# Fitting a nanobody to the strands of a phage-related protein

A surface rich in valine, threonine, alanine and proline poses an awkward chemical problem. Its short side chains offer limited nonpolar area, and any hydroxyl or charge that a binder covers needs a partner to replace the water it loses. The site here, several strands and a loop on a phage-related protein from Xanthomonadaceae, is such a surface.

Target sequence: MSADAIFADAAVDLFAEQGVPATVRRGKDAPVAVTIIVQRNQERLGNYGVAVSCVDTVAFLVAAWTPQSGDVVVWTDLLGTHTRKVDGLPANDGFVATAVLHG

Starting nanobody: QVQLQESGGGLVQAGGSLRLSCAASGITEYIAFMAWYRQTPGKQRERIAIIVNPGLIHYVDSVKGRFTISRDDAKNTMYLQMNSLIPEDTAVYYCNLGLLEDDGTPEFWGRGTQVTVSS

This is the structural model for those sequences.
């Protein structure tokens, strides 16, 4: 089994275990149903490795959706329904793309 | 105006089945999600099933394998098939829907339907 196949299988398994259903849309296009992983209060490092802020992030399986700045993501959890926008350029390893959520 | 109407609740013996329906009217936007919640007296309302698109469904562990959520988009109707019912499933069941609008996701709720499971 190639390294790429191992990473792809691991990514699918992670999203099956920890993912939540969400709706994502780009501009006025029809929305798309995707599985996402949301992580809150992730440290963002600045110069000299010092934490300068905390952000929330959203991760997507690249095979299902490649996020872009401005994408609107909707999901629900125990705290309610969340509507957030992807902010900036996502980090993308070819299997999972992770983006910062605006605000 | 968006309105949700639940039906199909009632009294059933343990081990039995019920099928709940939620008919939605006044839908003019894309639906972001539909969900079923339930509430027992003295507890917070719990989401038990959510459907985002026919292929993307999540259940809480307590109902997984026993309950099935589905949608009929032509009728704007959501269903909850409840099998192998136990007394702990006794609750008011609520239909919930979120619309995808340009600047948010407004939510709508039905009035609820009582399900009572007797031993």

All structures and binding changes are computed predictions, and none has been checked by experiment. Numbering runs sequentially along each chain rather than following an antibody scheme. Every swap is in the nanobody, and each variant is compared with the baseline, the best design so far.

## CDR1 and the target's loop

Y30→M is predicted to impair binding. In the starting design this CDR1 tyrosine rests against A30 and P31 of the target's loop, and aromatic rings are good partners for proline. A flexible methionine may fit less well, but the variant cannot be placed reliably, so its contacts are unknown.

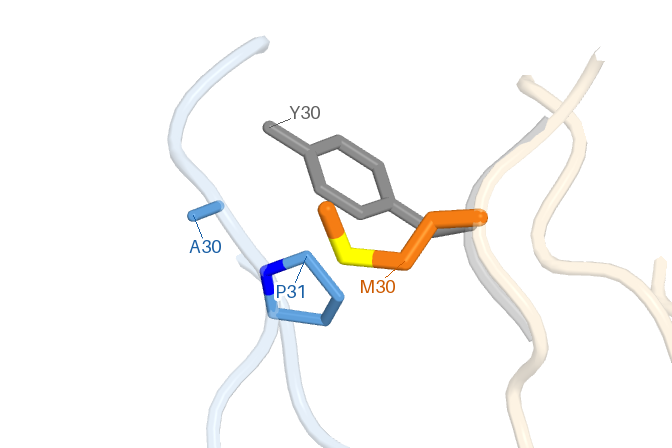
Y30→M near target A30 and P31, overlaid on the earlier pose, with the old side chain gray, the new one orange and target residues blue. Dashes in these pictures mark polar contacts in a single prediction; the text counts only contacts that most of the models share.

Y30→F/N53→A/L100→A/D102→N also ranks worse. It removes the hydroxyl at position 30, shortens the side chains that meet target A33 (N53) and target R25 and P31 (L100), and neutralizes D102, which hydrogen-bonds to target R25 through the backbone. Lost packing is a plausible cause, but the pose is uncertain and no swap is isolated.

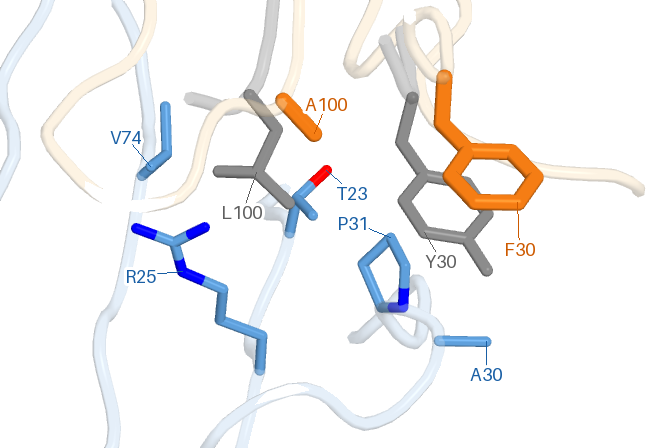
L100→A and Y30→F overlaid on the earlier pose, with target T23, R25, A30, P31 and V74.

With A32→V, the design ranks worse. A32 in CDR1 makes a backbone hydrogen bond to target T23, which holds it close to the strand. A branched side chain may crowd that approach, although no dependable pose emerges to show it.

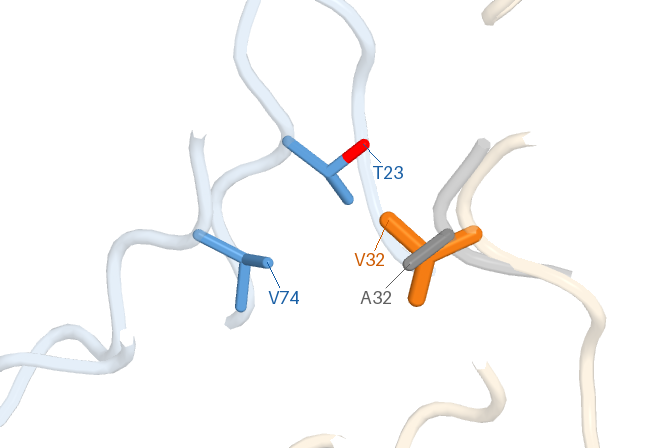
A32→V beside target T23 and V74.

## CDR2 and CDR3 across the strands

V52→H/L56→I/L100→G/T105→D is predicted to impair binding, and its placement too is unresolved. In the baseline, V52 and L56 of CDR2 cover the patch around target P21 and A33, while T105 of CDR3 lies on target V74 and T81 and hydrogen-bonds to target T83. Adding polarity at these spots, or deleting the side chain at 100, could each be costly.

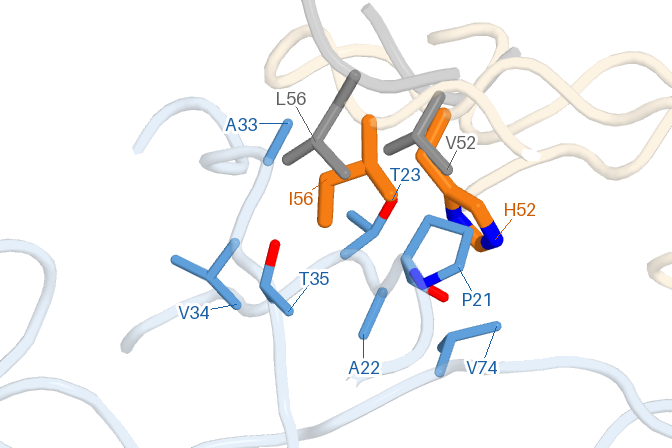
L56→I and V52→H overlaid on the earlier pose, with target P21–T23, A33–T35 and V74.

G98→V ranks better and becomes the baseline. The CDR3 glycine has no lasting contact, whereas valine reaches target T81, probably filling space and perhaps stiffening the loop. Its neighbors adjust: F33 picks up target W75, I50 meets target P21, and T105 shifts its packing from target T81 to T83. N53 loosens from target A33, and E107 loses its packing against target T81.

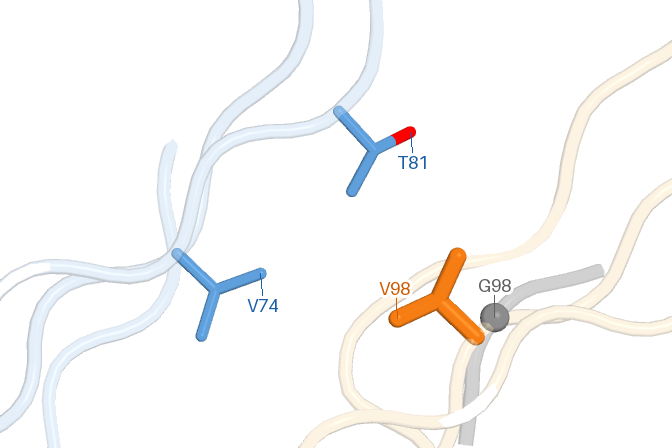
G98→V with target V74 and T81.

L100→F is predicted to improve binding and is carried forward. Leucine touches target R25 and P31; phenylalanine keeps these and extends to target T23, V72 and V74. The broad ring appears well suited to spanning short side chains on neighboring strands while lying against the arginine.

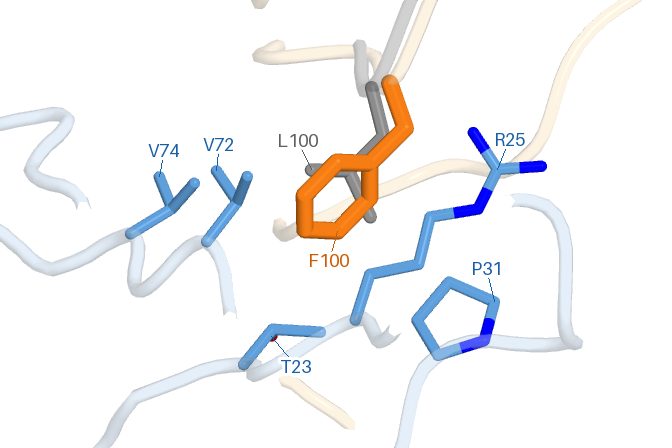
L100→F among target T23, R25, P31, V72 and V74.

N53→S/H58→E ranks better, and both CDR2 swaps join the baseline. Serine only grazes target A33, as asparagine does. Glutamate keeps the histidine's contact with target P21 but not with V20. V52 gains target P21, while I50 loses it and F33 leaves target W75. These contacts do not explain the gain, and neither swap can be credited alone.

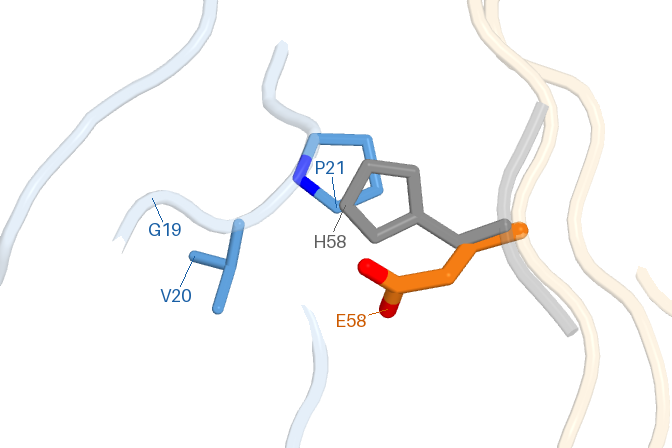
H58→E beside target G19, V20 and P21.

The V98→T variant ranks worse. Both side chains now just brush target V74 and T81, and F33 even regains target W75. Since threonine has nearly the shape of valine, the likely difference is chemical: a hydroxyl takes a methyl's place without finding a partner on the target.

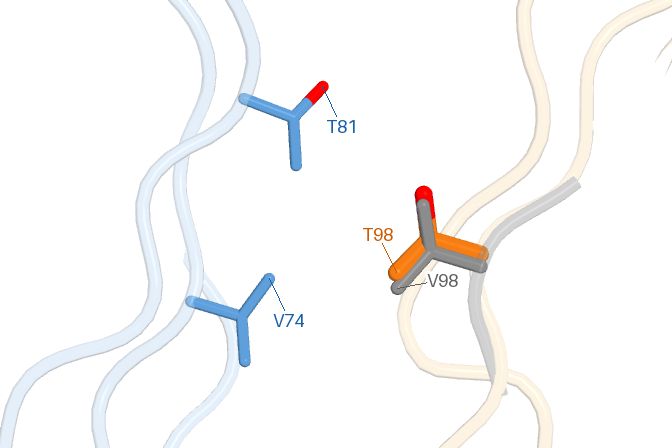
V98→T with target V74 and T81.

## Around the rim and the central strands

Y30→D leaves predicted binding about the same and is not kept. Tyrosine covers target R25, A30 and P31, while aspartate retains only P31, and E101 gains a backbone hydrogen bond to target R25. That bond, or a negative charge near the arginine, may offset the lost packing. The ring is thus dispensable in this baseline, even though methionine fares poorly in the starting design.

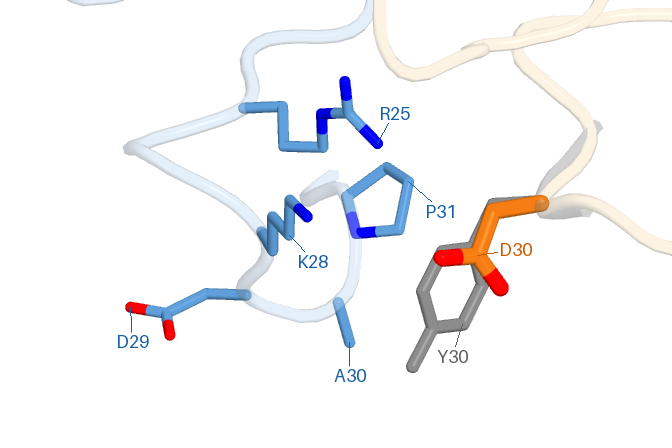
Y30→D beside target R25 and K28–P31.

F33→V/V52→M/V98→M/D102→E ranks far worse. F33 in CDR1 covers target V74, T76 and T81, but valine scarcely reaches V74 and T81. M52 moves from target P21 and A33 to A22, W75 and T76, and M98 lies against target T81. E102 gives up the aspartate's salt bridge to target K28 for a glancing touch on K85. A32 also loses its backbone bond to target T23. The interface seems to be disturbed too widely for a new salt bridge from E29 to target R25 to compensate.

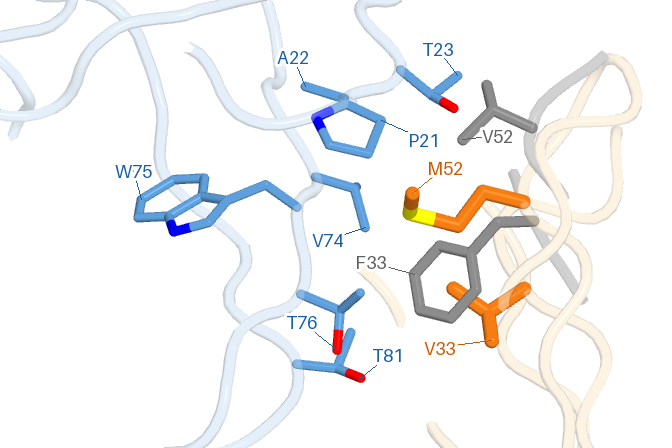
V52→M and F33→V with target P21–T23, V74–T76 and T81.

G104→D has no clear effect on predicted binding, so the baseline stands. Neither residue holds a contact with the target, and the added charge in CDR3 presumably sits in solvent.

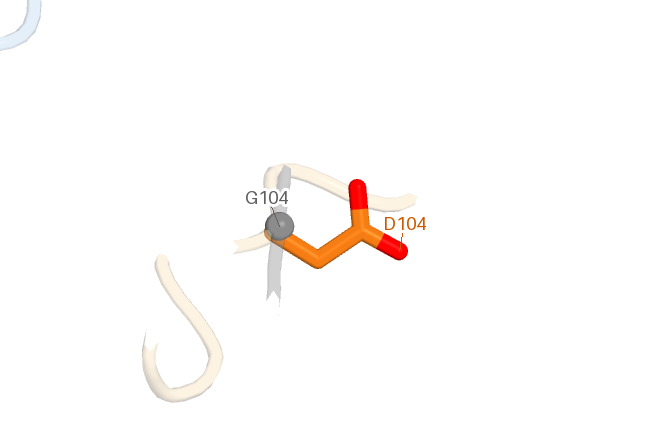
G104→D, with no target residue close enough to draw.

G55→T likewise ranks level with the baseline and is left behind. This CDR2 position stays clear of the target before and after, so threonine has nothing to engage.

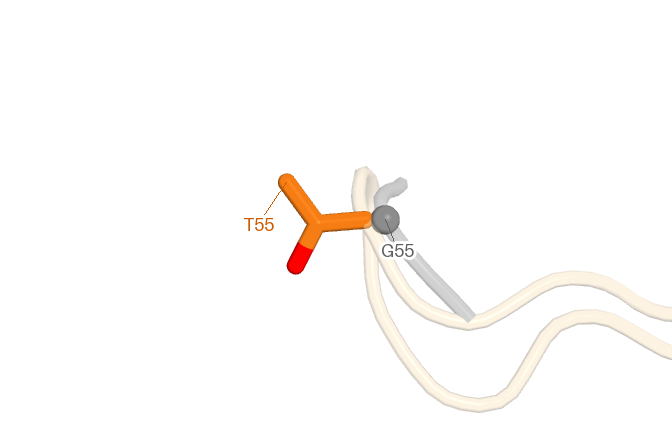
G55→T, with no target residue near enough to show.

T105→N is predicted to impair binding. Asparagine still lies against target V74 and T83, but the hydrogen bond to T83 disappears. Being polar is evidently insufficient here; threonine's short reach probably puts its hydroxyl just where the bond can form.

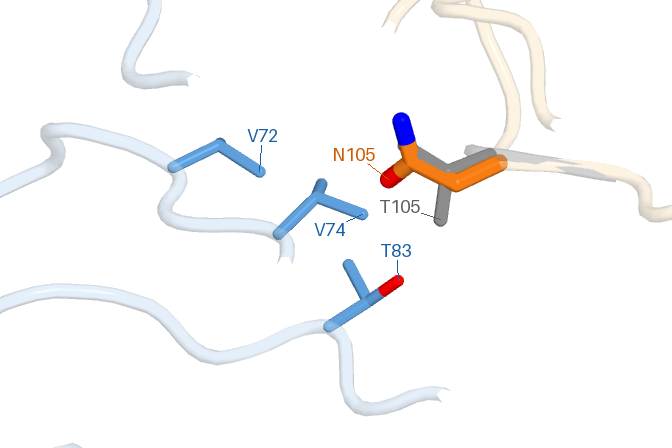
T105→N with target V72, V74 and T83.

V52→Y/V98→W/D102→W/T105→L ranks far worse. The large residues do find contacts: Y52 leaves target A33 but meets P21 and A22 and hydrogen-bonds to the backbone of target T76, W98 sits on target T81, and W102 covers target V72, T83 and K85. However, the salt bridge to target K28 is gone, L105 disengages, and the hydrogen bonds to target T83 and, from E107, to target T81 are lost. Added bulk apparently fails to repay those polar interactions.

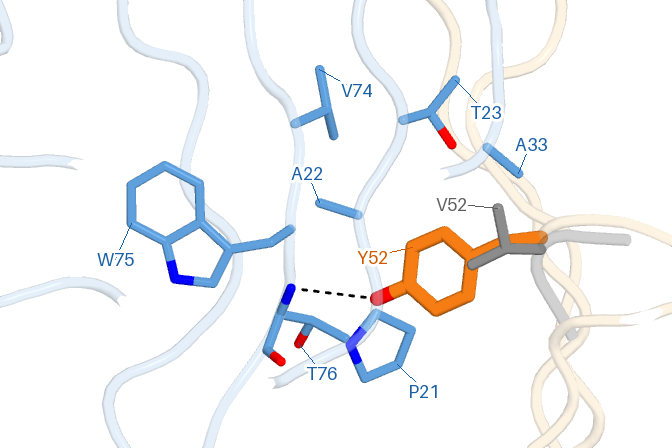
V52→Y with target P21–T23, A33 and V74–T76.

F33→Y/S53→L/E58→V/V98→M is predicted to impair binding severely. It adds a hydroxyl to the ring over target V74, T76 and T81, lengthens the adjacent residue 98, and makes the CDR2 positions near target A33 and P21 nonpolar. Crowding or a buried hydroxyl could be responsible, but without a trustworthy pose the cause stays open.

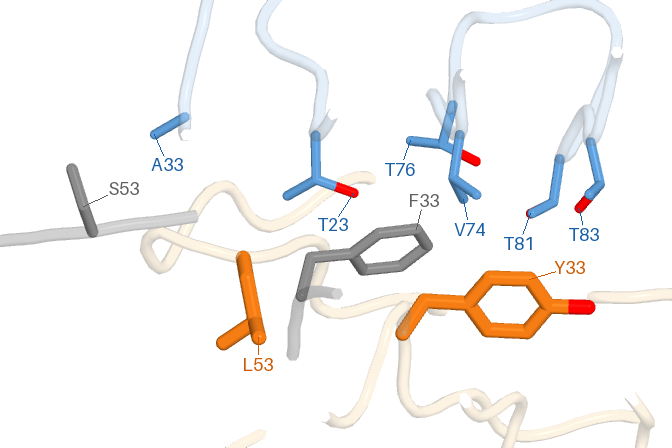
F33→Y and S53→L with target T23, A33, V74, T76, T81 and T83.

## The nonpolar side chains of the three CDRs

With L56→F, the ranking hardly moves, and leucine stays. The ring keeps target A33 and V34 but loses P21. Framework R47 and CDR2's I50 gain packing against target T76, while E107 loses its hydrogen bond to target T81. These changes seem to cancel.

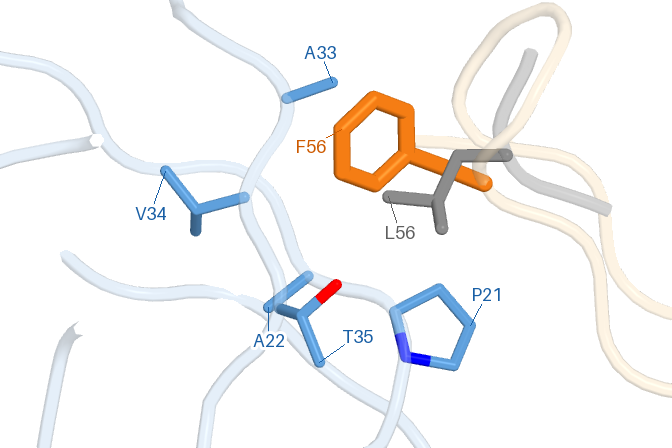
L56→F with target P21, A22 and A33–T35.

Y30→D/F33→Y/L56→I/F100→D ranks far worse, and the model cannot settle on a binding mode. Y30→D is neutral alone, which shifts suspicion to the others. F100→D puts a charge in place of the ring spanning target T23, R25, P31, V72 and V74, a likely penalty despite the arginine. The new hydroxyl at 33 and the altered branching at 56 may contribute too.

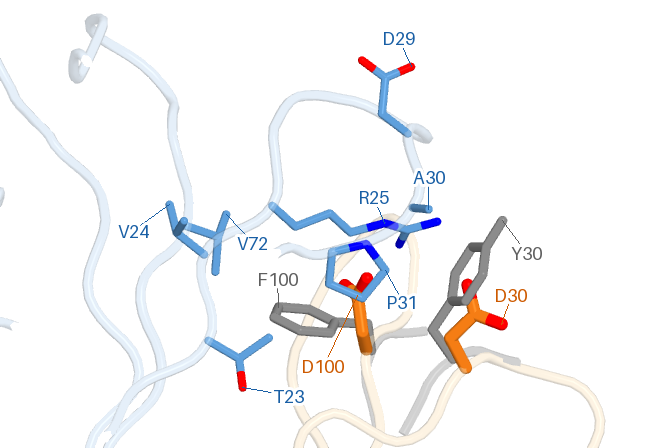
F100→D and Y30→D overlaid on the earlier pose, with target T23–R25, D29–P31 and V72.

Y30→V/S53→N/F100→I/E101→Y is predicted to impair binding. V30 retains only target P31, and I100 only target R25 and P31, much like the original leucine. Positions 53 and 101 remain marginal, near target A33 and R25 respectively. F33 trades target T81 for W75. The shorter reach at 100 is a reasonable suspect, though it is not isolated.

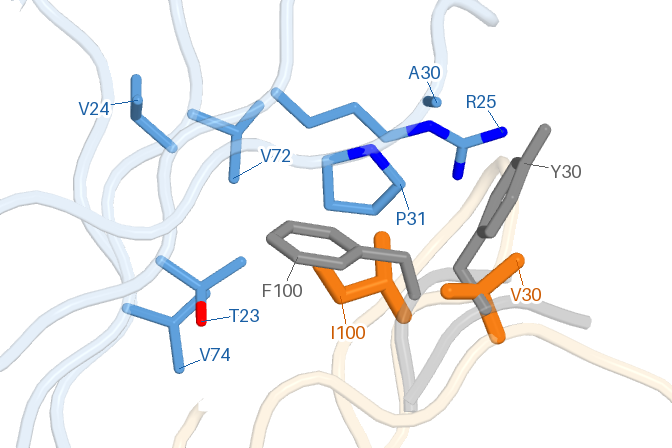
F100→I and Y30→V with target T23–R25, A30, P31, V72 and V74.

F33→W/L99→A/D102→G/G104→D ranks better and becomes the baseline. Tryptophan keeps target V74, T76 and T81 and adds W75. G102 exchanges the salt bridge to target K28 for a backbone hydrogen bond to target R25, while positions 99 and 104 still make no steady contact. E29 forms a salt bridge with target R25 and D103 reaches target V72, although R47 loses its hydrogen bond to target T76. The wider ring and a more pliable CDR3 may both help, but the credit cannot be divided.

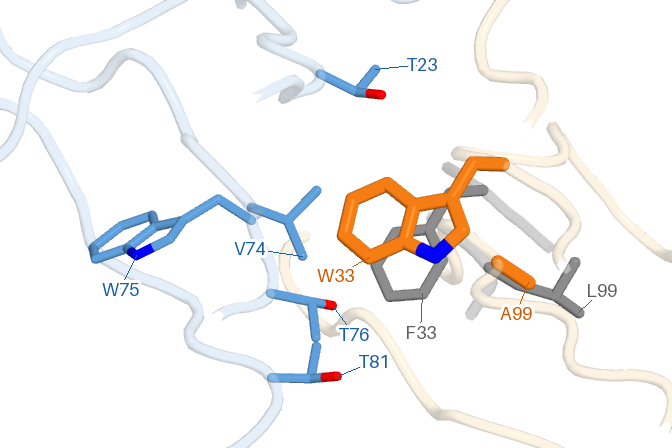
F33→W and L99→A with target T23, V74–T76 and T81.

## What this target wants

That design is the best overall and ranks far better than the start, with a confidently modelled interface. It carries F33→W/N53→S/H58→E/G98→V/L99→A/L100→F/D102→G/G104→D.

Final nanobody: QVQLQESGGGLVQAGGSLRLSCAASGITEYIAWMAWYRQTPGKQRERIAIIVSPGLIEYVDSVKGRFTISRDDAKNTMYLQMNSLIPEDTAVYYCNLVAFEGDDTPEFWGRGTQVTVSS

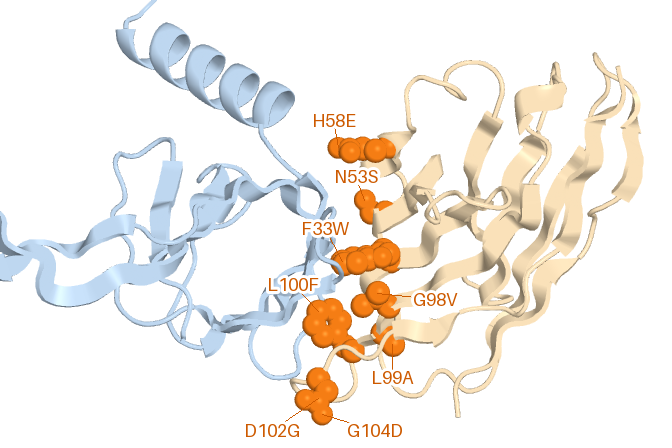
The whole final complex, with the target pale blue, the nanobody pale orange and side chains that differ from the start as orange spheres.

The predictions favor broad aromatic side chains over the short residues of the strands: phenylalanine at nanobody position 100, between target R25 and V74, and, on less direct evidence, tryptophan at 33 over target V74–T76 and T81. Beside them, they favor a compact nonpolar valine at 98, a small alanine at 32 bonded through its backbone to target T23, and threonine at 105 to hydrogen-bond with target T83. In CDR2, I50, V52 and L56 cover the patch formed by target P21, A33 and V34, and position 56 also accepts a ring.

Charge is accommodated around the edge, where the final model pairs E29 with target R25, D103 with target K85 and E107 with target T81. Single swaps at 55 and 104, away from the target, make little difference.

The predictions argue against valine at 32, methionine at 30, a hydroxyl at 98 and losing the hydrogen bond at 105. They also disfavor shrinking 33 or 100 and enlarging 52 or going beyond valine at 98, though those warnings come only from combined swaps.